# Reading a nanobody interface with YoeB, side chain by side chain

A lone phenylalanine sits on a helix of the endoribonuclease YoeB, the only aromatic residue in a site that also holds aliphatic side chains, several lysines and a stretch of β-strand. What should a binder offer such a surface?

Our target is YoeB from the Terrabacteria group: MRSDTVTIKNSAKVDLRKIKQSNLKKQFEEVIQALKEAPYMPTQFFEKLRPAHEGRYSRRLSRQHRVVYKVNEENKVVEIYSGWTHYE

The starting binder is a nanobody: QVQLVESGGGLVQPGGSLRLSCAASGRGFDKYSMNWVRQPPGKGLEWVSGITAKNGVTVYADSVEGRFTIIRDNDKKMVYLQMTSLKTEDTAVYYCAKDKDDDILELSPLTSEGQGTQVTVSS

A model of the two together, with the target as the first chain:
């Protein structure tokens, strides 16, 4: 079973504060667990973002918000770059 | 209550590495977010890094990101700070600290609970 470390990048620190102050805390925890176990599993509206060579992915936090991340396969780290991205 | 004891500090040259340890005792270690804070000479406390209890999510201060790694081991009740590429401005007494809310990172918990461990980065 895969067990990646998840880290919040500087670009997402403000987003973490917004999540803590919202009703999305539990959903955020579910996304984190999924990232640790299977960062490419097609759940939570998983999407590989364009352009594909940049290696960015998203998972839905709510109807309007997504978590955007990269996967560092060498170090087994998932890096969250945004957690409060408004998305249509 | 959780009691915290820091160790692993020392004198190191710039560019060097150290690993700090924080040993916890008492109940509930696995329920607290854990942090490292530091106090440079003649200055106040500065938050360094944190790690959540449930999912092990990490966050770092801008000044240490990419150089320091926070690690927790709930079975051994330990928190570590692996420091690399050390600079003279990293000279400080380092403390570990618990956060009362285990589901939320405390990005700036400016408290000290133990006696700390001295890190000195000097030529």
């Amino acid at each position: 079973m895969r067990s990646d470390t998840v880290t919040i990048k500087n670009s997402a620190k403000v987003d973490l504060r917004k999540i803590k102050q919202s009703n999305l805390k539990k959903q955020f925890e579910e996304v984190i667990q999924a990232l640790k176990e299977a960062p490419y599993m097609p759940t939570q509206f998983f999407e590989k973002l364009r352009p594909a060579h940049e290696g960015r992915y998203s998972r839905r936090l709510s109807r309007q918000h997504r978590v955007v991340y990269k996967v560092n396969e060498e170090n087994k780290v998932v890096e969250i770059y945004s957690g409060w991205t408004h998305y249509e | 209550q959780v009691q915290l004891v820091e160790s692993g500090g020392g004198l190191v040259q710039p560019g060097g590495s150290l690993r700090l340890s924080c040993a916890a005792s008492g109940r509930g270690f696995d329920k607290y977010s854990m942090n490292w804070v530091r106090q440079p000479p003649g200055k106040g406390l500065e938050w360094v890094s944190g790690i959540t209890a449930k999912n092990g999510v990490t966050v770092y201060a801008d000044s240490v990101e990419g150089r320091f790694t926070i690690i927790r081991d709930n079975d051994k009740k330990m928190v570590y700070l692996q420091m690399t590429s050390l600079k003279t401005e990293d000279t400080a007494v380092y403390y570990c600290a618990k956060d009362k809310d285990d589901d939320i990172l405390e990005l700036s918990p400016l408290t000290s609970e133990g006696q700390g461990t001295q890190v000195t980065v000097s030529s």

Every structure and every effect on binding described here is predicted by computation, and none is measured. Residues are numbered sequentially along each chain, without an antibody numbering scheme. Each candidate is compared with the parent sequence, meaning the best design so far.

## 1. D103N

What happens when D103N neutralizes an aspartate in the binder's third binding loop, CDR3? The candidate ranks lower. Asp103 forms a salt bridge with the target's Lys25, whereas the asparagine variant cannot be placed on the target with confidence. The two side chains are nearly the same shape, so the missing charge is the likely cause. Asp103 stays.

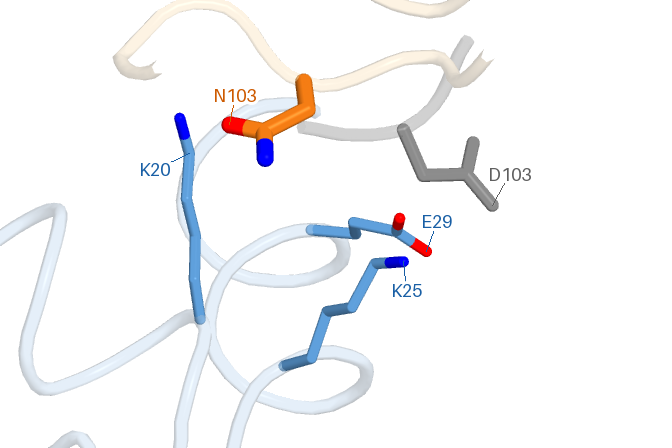
D103N is laid onto the earlier design's pose, with the old side chain gray, the new one orange, and target residues Lys20, Lys25 and Glu29 blue. Dashes in these pictures mark polar contacts in a single prediction; the discussion ignores those that don't recur across predictions.

## 2. V57I

Does one extra carbon matter, as V57I adds in the binder's CDR2? It does: this candidate ranks higher and becomes the parent sequence.

Valine and isoleucine both rest against the target's Ile8, on the strand, and Ile32, on a helix, so the larger residue probably fills the same hydrophobic space more fully. Elsewhere, binder Lys54 gains a salt bridge with target Glu29, while binder Tyr60 loses its backbone hydrogen bond to target Lys13 and binder Leu105 leaves target Leu16. These shifts may also affect the result.

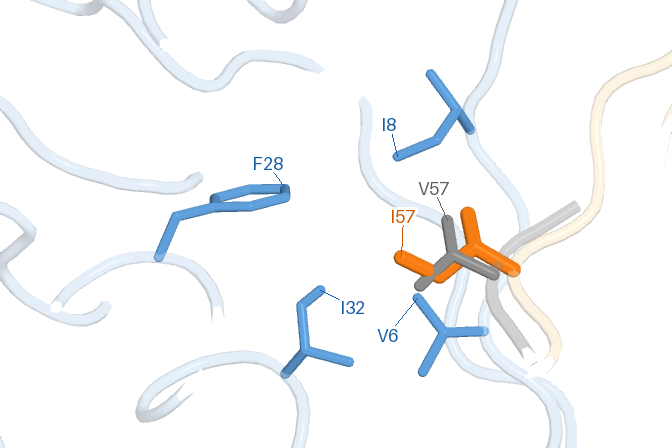
V57I is shown with target residues Val6, Ile8, Phe28 and Ile32.

## 3. D103S and E106S

Suppose D103S and E106S replace two acidic CDR3 residues with serine: how does the pair fare? It ranks lower and is set aside. In the parent sequence, Asp103 now lies against target Lys20, and Glu106 grazes target Arg17. The variant has no reliable predicted arrangement. Removing negative charge near basic residues plausibly hurts, though we cannot divide the blame between the substitutions.

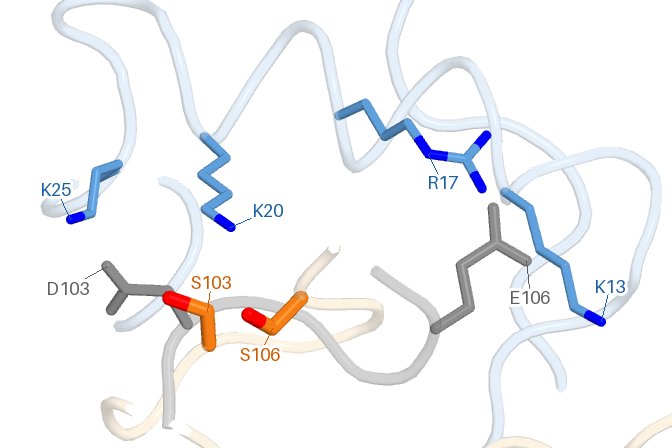
D103S and E106S appear with target residues Lys13, Arg17, Lys20 and Lys25.

## 4. T58V

What if T58V exchanges a hydroxyl for a methyl group in CDR2? The result ranks lower, so threonine is kept.

Binder Thr58 pairs with the target strand through backbone-to-backbone hydrogen bonds with Val6 and Ile8. It also lies against target Thr7, bonding to it through both backbone and side chain. Valine preserves all of this except the side-chain hydrogen bond. That bond therefore seems worth having, and new packing between binder Lys54 and target Glu29 does not make up the difference.

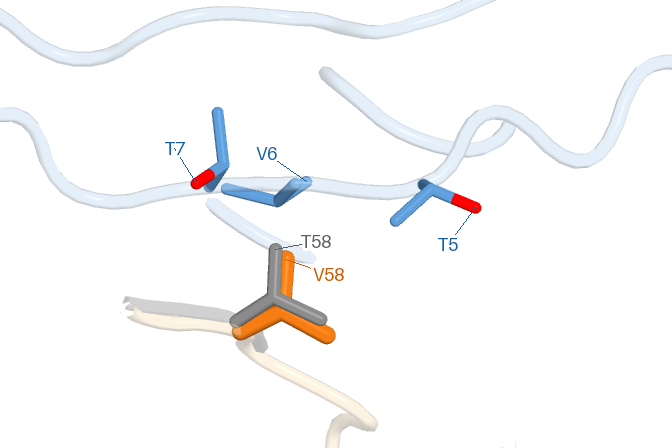
T58V is drawn beside target residues Thr5, Val6 and Thr7.

## 5. V59H

One position along, how does the binder take to V59H? This candidate ranks far lower and is dropped. Val59 nestles against the target's Ile8 and Lys13, but with histidine the complex becomes uncertain. A larger, more polar ring may fit poorly in a space suited to a small hydrophobic group.

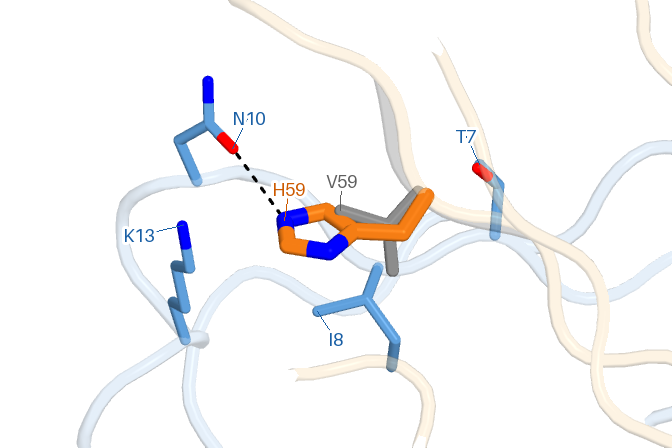
V59H is shown among target residues Thr7, Ile8, Asn10 and Lys13.

## 6. T58Y

Can tyrosine, which also carries a hydroxyl, stand in for threonine through T58Y? The substitution ranks far lower, leaving the parent sequence unchanged. Where Thr58 bonds to the target's Val6, Thr7 and Ile8, no dependable contacts can be assigned to Tyr58. Its hydroxyl sits at the far end of a rigid ring, probably too distant to do the same job.

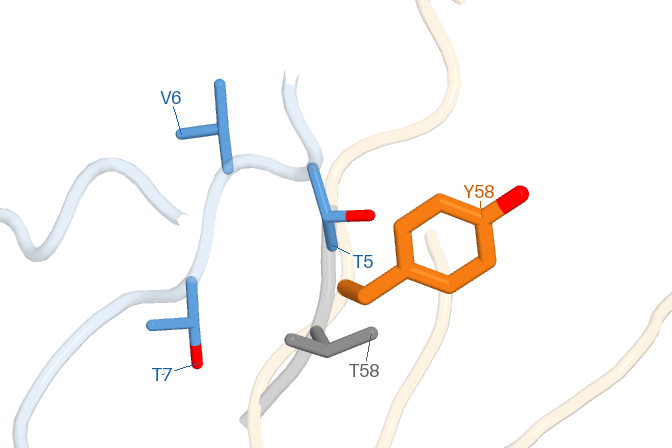
T58Y appears beside target residues Thr5, Val6 and Thr7.

## 7. T58W

And what of the largest side chain, introduced by T58W? It too ranks far lower and is discarded. The prediction settles on no convincing pose to replace the strand pairing of Thr58. Since both aromatic residues fare worse than valine, bulky rings may keep the two backbones from meeting.

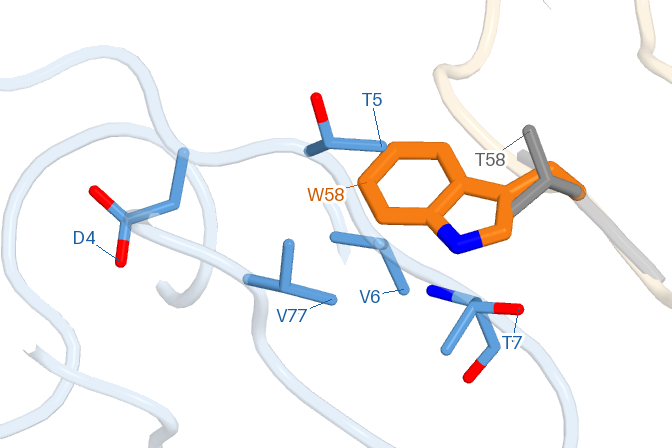
T58W is laid onto the earlier design's pose, near target residues Asp4, Thr5, Val6, Thr7 and Val77.

## 8. N55G and I104Y

What follows when N55G removes a CDR2 side chain while I104Y adds a ring to CDR3? Together they rank far lower, and neither is carried forward.

In the parent sequence, Asn55 touches target Ile32 and makes a backbone hydrogen bond to target Lys36, while Ile104 leans on target Lys20. The variant's position on the target is unresolved. Glycine could loosen its loop, or tyrosine could fit badly, but this candidate cannot separate the two possibilities.

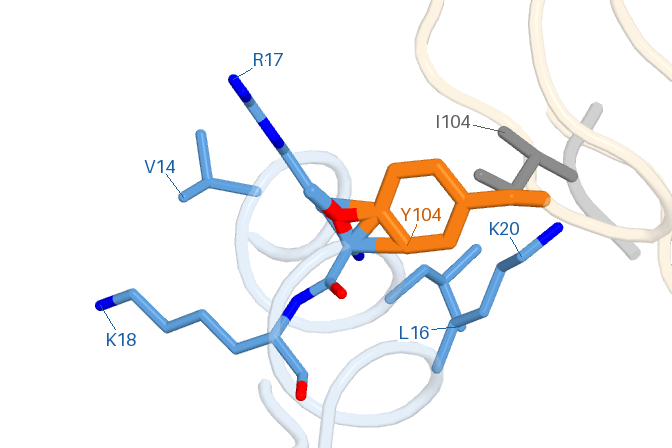
I104Y is shown with target residues Val14, Leu16, Arg17, Lys18 and Lys20.

## 9. T58Q and L105W

How about T58Q in CDR2 combined with L105W in CDR3? The combination ranks lower, and the parent sequence stands.

Gln58 keeps the backbone pairing with target Val6 and Ile8 and a hydrogen bond to Thr7. It reaches target Thr5 but gives up threonine's packing and backbone bond with Thr7, which binder Tyr60 now touches. Leu105 has no consistent partner, whereas Trp105 spreads across the target's Leu16, Lys20, Lys25 and Phe28. A poorer fit at the strand may outweigh that added surface, but neither substitution is tested alone.

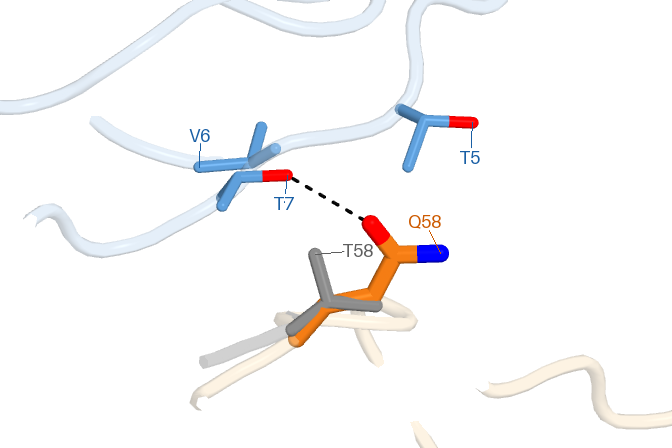
T58Q is drawn with target residues Thr5, Val6 and Thr7.

## 10. I104F

What does I104F, an aromatic substitution in CDR3, do on its own? The candidate ranks higher and takes over as the parent sequence.

Ile104 meets only Lys20 of the target. Phe104 keeps that contact and extends to Leu16, Lys25 and Phe28, the target's phenylalanine with which we began. Lysines have long hydrocarbon stems beneath their charges, so this patch can plausibly shelter a nonpolar ring. Binder Val59 also picks up a contact with target Asn10.

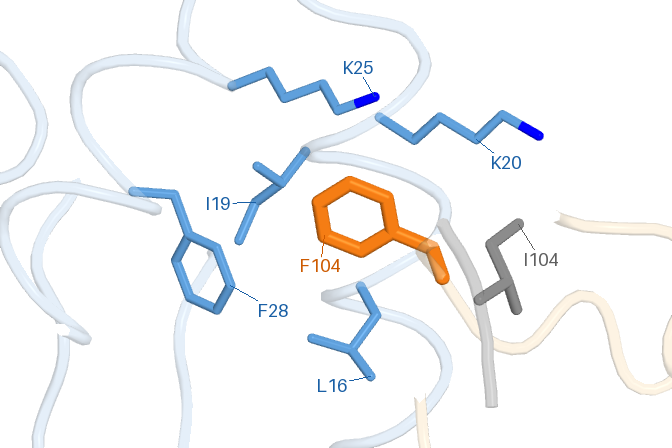
I104F appears among target residues Leu16, Ile19, Lys20, Lys25 and Phe28.

## 11. N55L and P109S

Where do N55L in CDR2 and P109S in CDR3 take the design? They rank higher, and both enter the parent sequence.

Leu55 retains asparagine's contact with target Ile32 and the backbone hydrogen bond to Lys36, and it adds packing against target Phe28 and Glu29. Neither proline nor serine at binder position 109 engages the target consistently. Better coverage of the helix by leucine is a reasonable explanation, although serine could contribute by changing the loop, so the credit belongs to the pair.

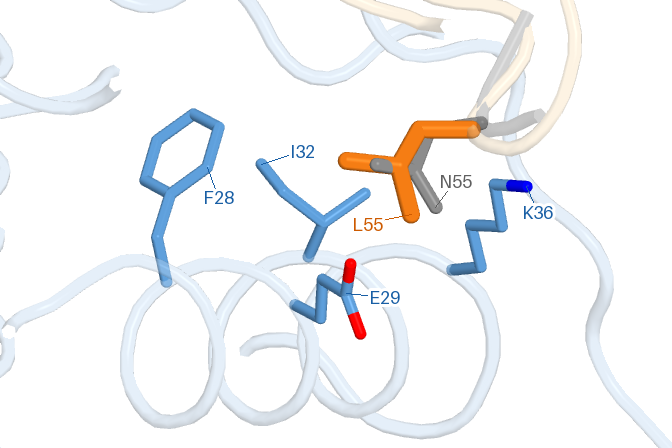
N55L is shown with target residues Phe28, Glu29, Ile32 and Lys36.

## 12. F104P

What would you expect from F104P, which puts proline into CDR3? It ranks about the same, and Phe104 is retained.

In the current parent sequence, Phe104 contacts the target's Leu16, Ile19, Lys20, Lys25 and Phe28. Pro104 merely brushes target Arg17, while binder Lys54 gains packing against target Glu29. These contacts do not explain the tie. Proline might compensate by stiffening the loop, but in any case an aromatic ring is not required for this rank.

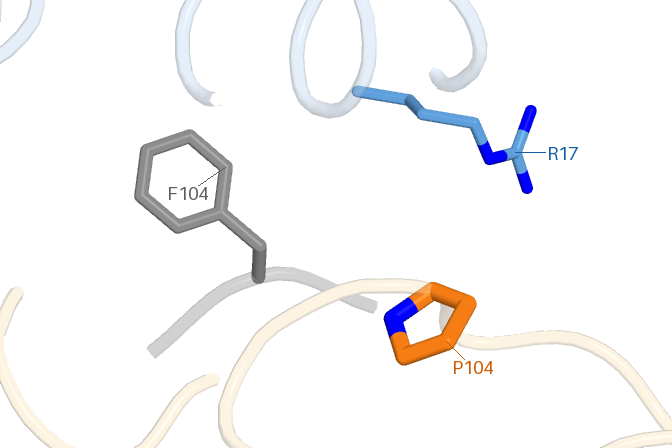
F104P is shown near target Arg17, with the old binder laid onto the new pose.

## 13. F104G and L105T

Now let F104G and L105T shrink neighboring CDR3 residues: what changes? The candidate ranks lower and is not kept.

Gly104 holds none of phenylalanine's contacts, and the light touch of Leu105 on target Leu16 becomes an equally faint one between Thr105 and target Lys13. Other contacts appear: binder Lys54 meets target Glu29, binder Ile57 meets target Thr7, and binder Glu106 forms a salt bridge with target Arg17. Glycine offers neither a ring's surface nor proline's rigidity, which may explain the drop, though threonine could share responsibility.

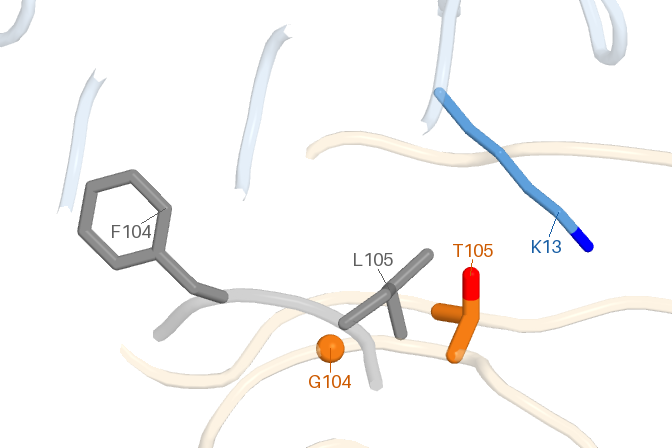
F104G and L105T are shown near target Lys13, with the old binder laid onto the new pose.

## 14. I57L

Does I57L, which only moves a branch in a CDR2 side chain, make a difference? Yes, leucine ranks lower, and isoleucine stays. Both reach the target's Phe28 and Ile32, but Leu57 contacts Val6 in place of Ile8. With size unchanged, shape is the likely issue: isoleucine and valine both branch close to the backbone, and both meet target Ile8.

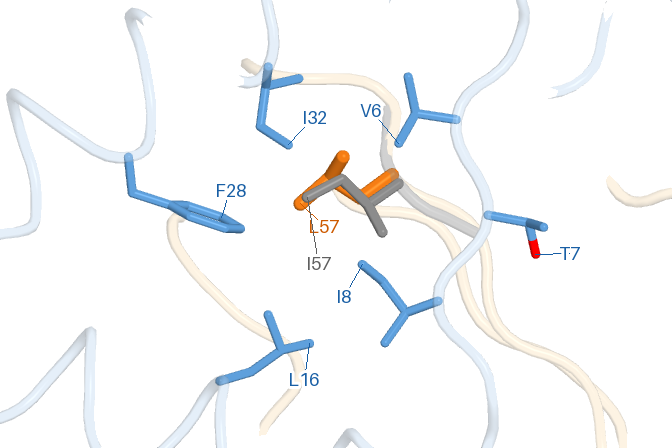
I57L is drawn with target residues including Val6, Ile8, Phe28 and Ile32.

## 15. F104Y

How does the design respond when F104Y adds a hydroxyl to the CDR3 ring? Its rank is essentially unchanged, so the parent sequence keeps phenylalanine. Tyr104 still covers the target's Leu16, Lys20, Lys25 and Phe28, losing Ile19 and gaining no hydrogen bond. This tolerance casts suspicion on N55G in candidate 8, although the surrounding sequence differs.

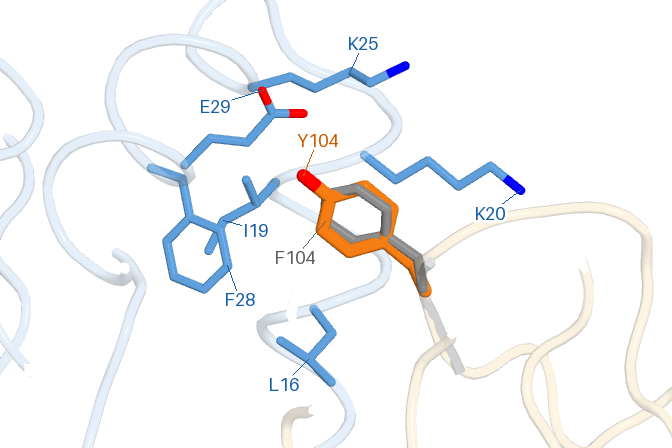
F104Y appears with target residues Leu16, Ile19, Lys20, Lys25, Phe28 and Glu29.

## 16. I57P

What does proline do in CDR2, introduced by I57P? This candidate ranks far lower and is rejected. Pro57 keeps isoleucine's contacts with target Ile8 and Ile32 but misses Phe28. Binder Leu55 also loses target Phe28, and binder Val59 loses target Asn10. Losses on both sides suggest that proline distorts the segment that pairs with the target strand.

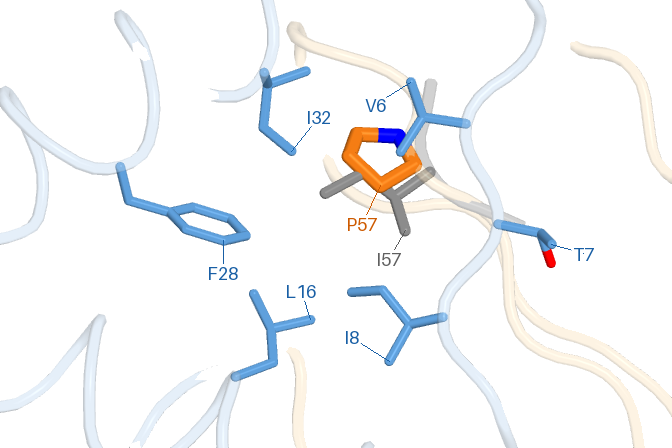
I57P is shown with target residues including Val6, Ile8, Phe28 and Ile32.

## What does YoeB want from a binder?

The best design overall is candidate 11, which carries N55L, V57I, I104F and P109S. It ranks far higher than the start, and its interface is predicted with confidence.

Its sequence is: QVQLVESGGGLVQPGGSLRLSCAASGRGFDKYSMNWVRQPPGKGLEWVSGITAKLGITVYADSVEGRFTIIRDNDKKMVYLQMTSLKTEDTAVYYCAKDKDDDFLELSSLTSEGQGTQVTVSS

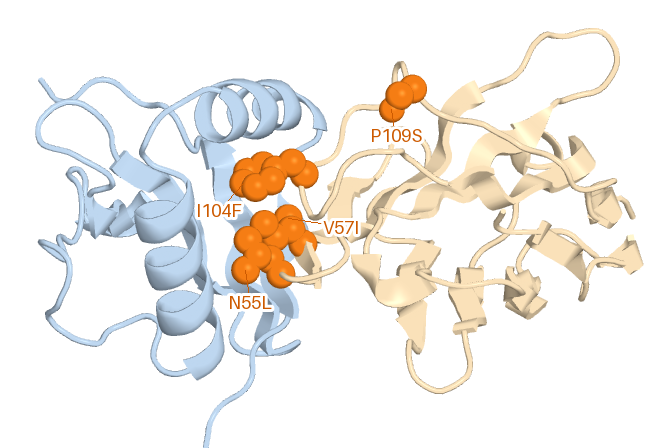
The whole final complex shows the target in pale blue and the binder in pale orange, with side chains that differ from the start as orange spheres.

The predictions favor a CDR2 that pairs with the target strand while laying hydrophobic side chains against the helix. Binder position 58 does best with threonine, compact and able to hydrogen bond to target Thr7. Beside it, isoleucine is preferred at 57, spanning target Ile8, Phe28 and Ile32, and a small valine suits 59. Leucine at 55, tested only alongside Ser109, extends the coverage of target Phe28.

In CDR3, the predictions favor phenylalanine or tyrosine at 104, lying between target Leu16, Phe28 and the nearby lysines, although proline does about as well without those contacts. Around this core, the modelled salt bridges join binder Lys54, Glu65 and Asp101 to target Glu29, Lys9 and Lys20, respectively. Aspartate is favored over the replacements tried at binder position 103, though in the final complex it sits near the like charge of target Glu29.

The changes to avoid, by these predictions, are aromatic rings or valine at 58, histidine at 59, proline or leucine at 57, and stripping CDR3 of its acids at 103 and 106 or of its bulk at both 104 and 105. Above all, they favor preserving the close fit of binder positions 57 to 59 against the target strand.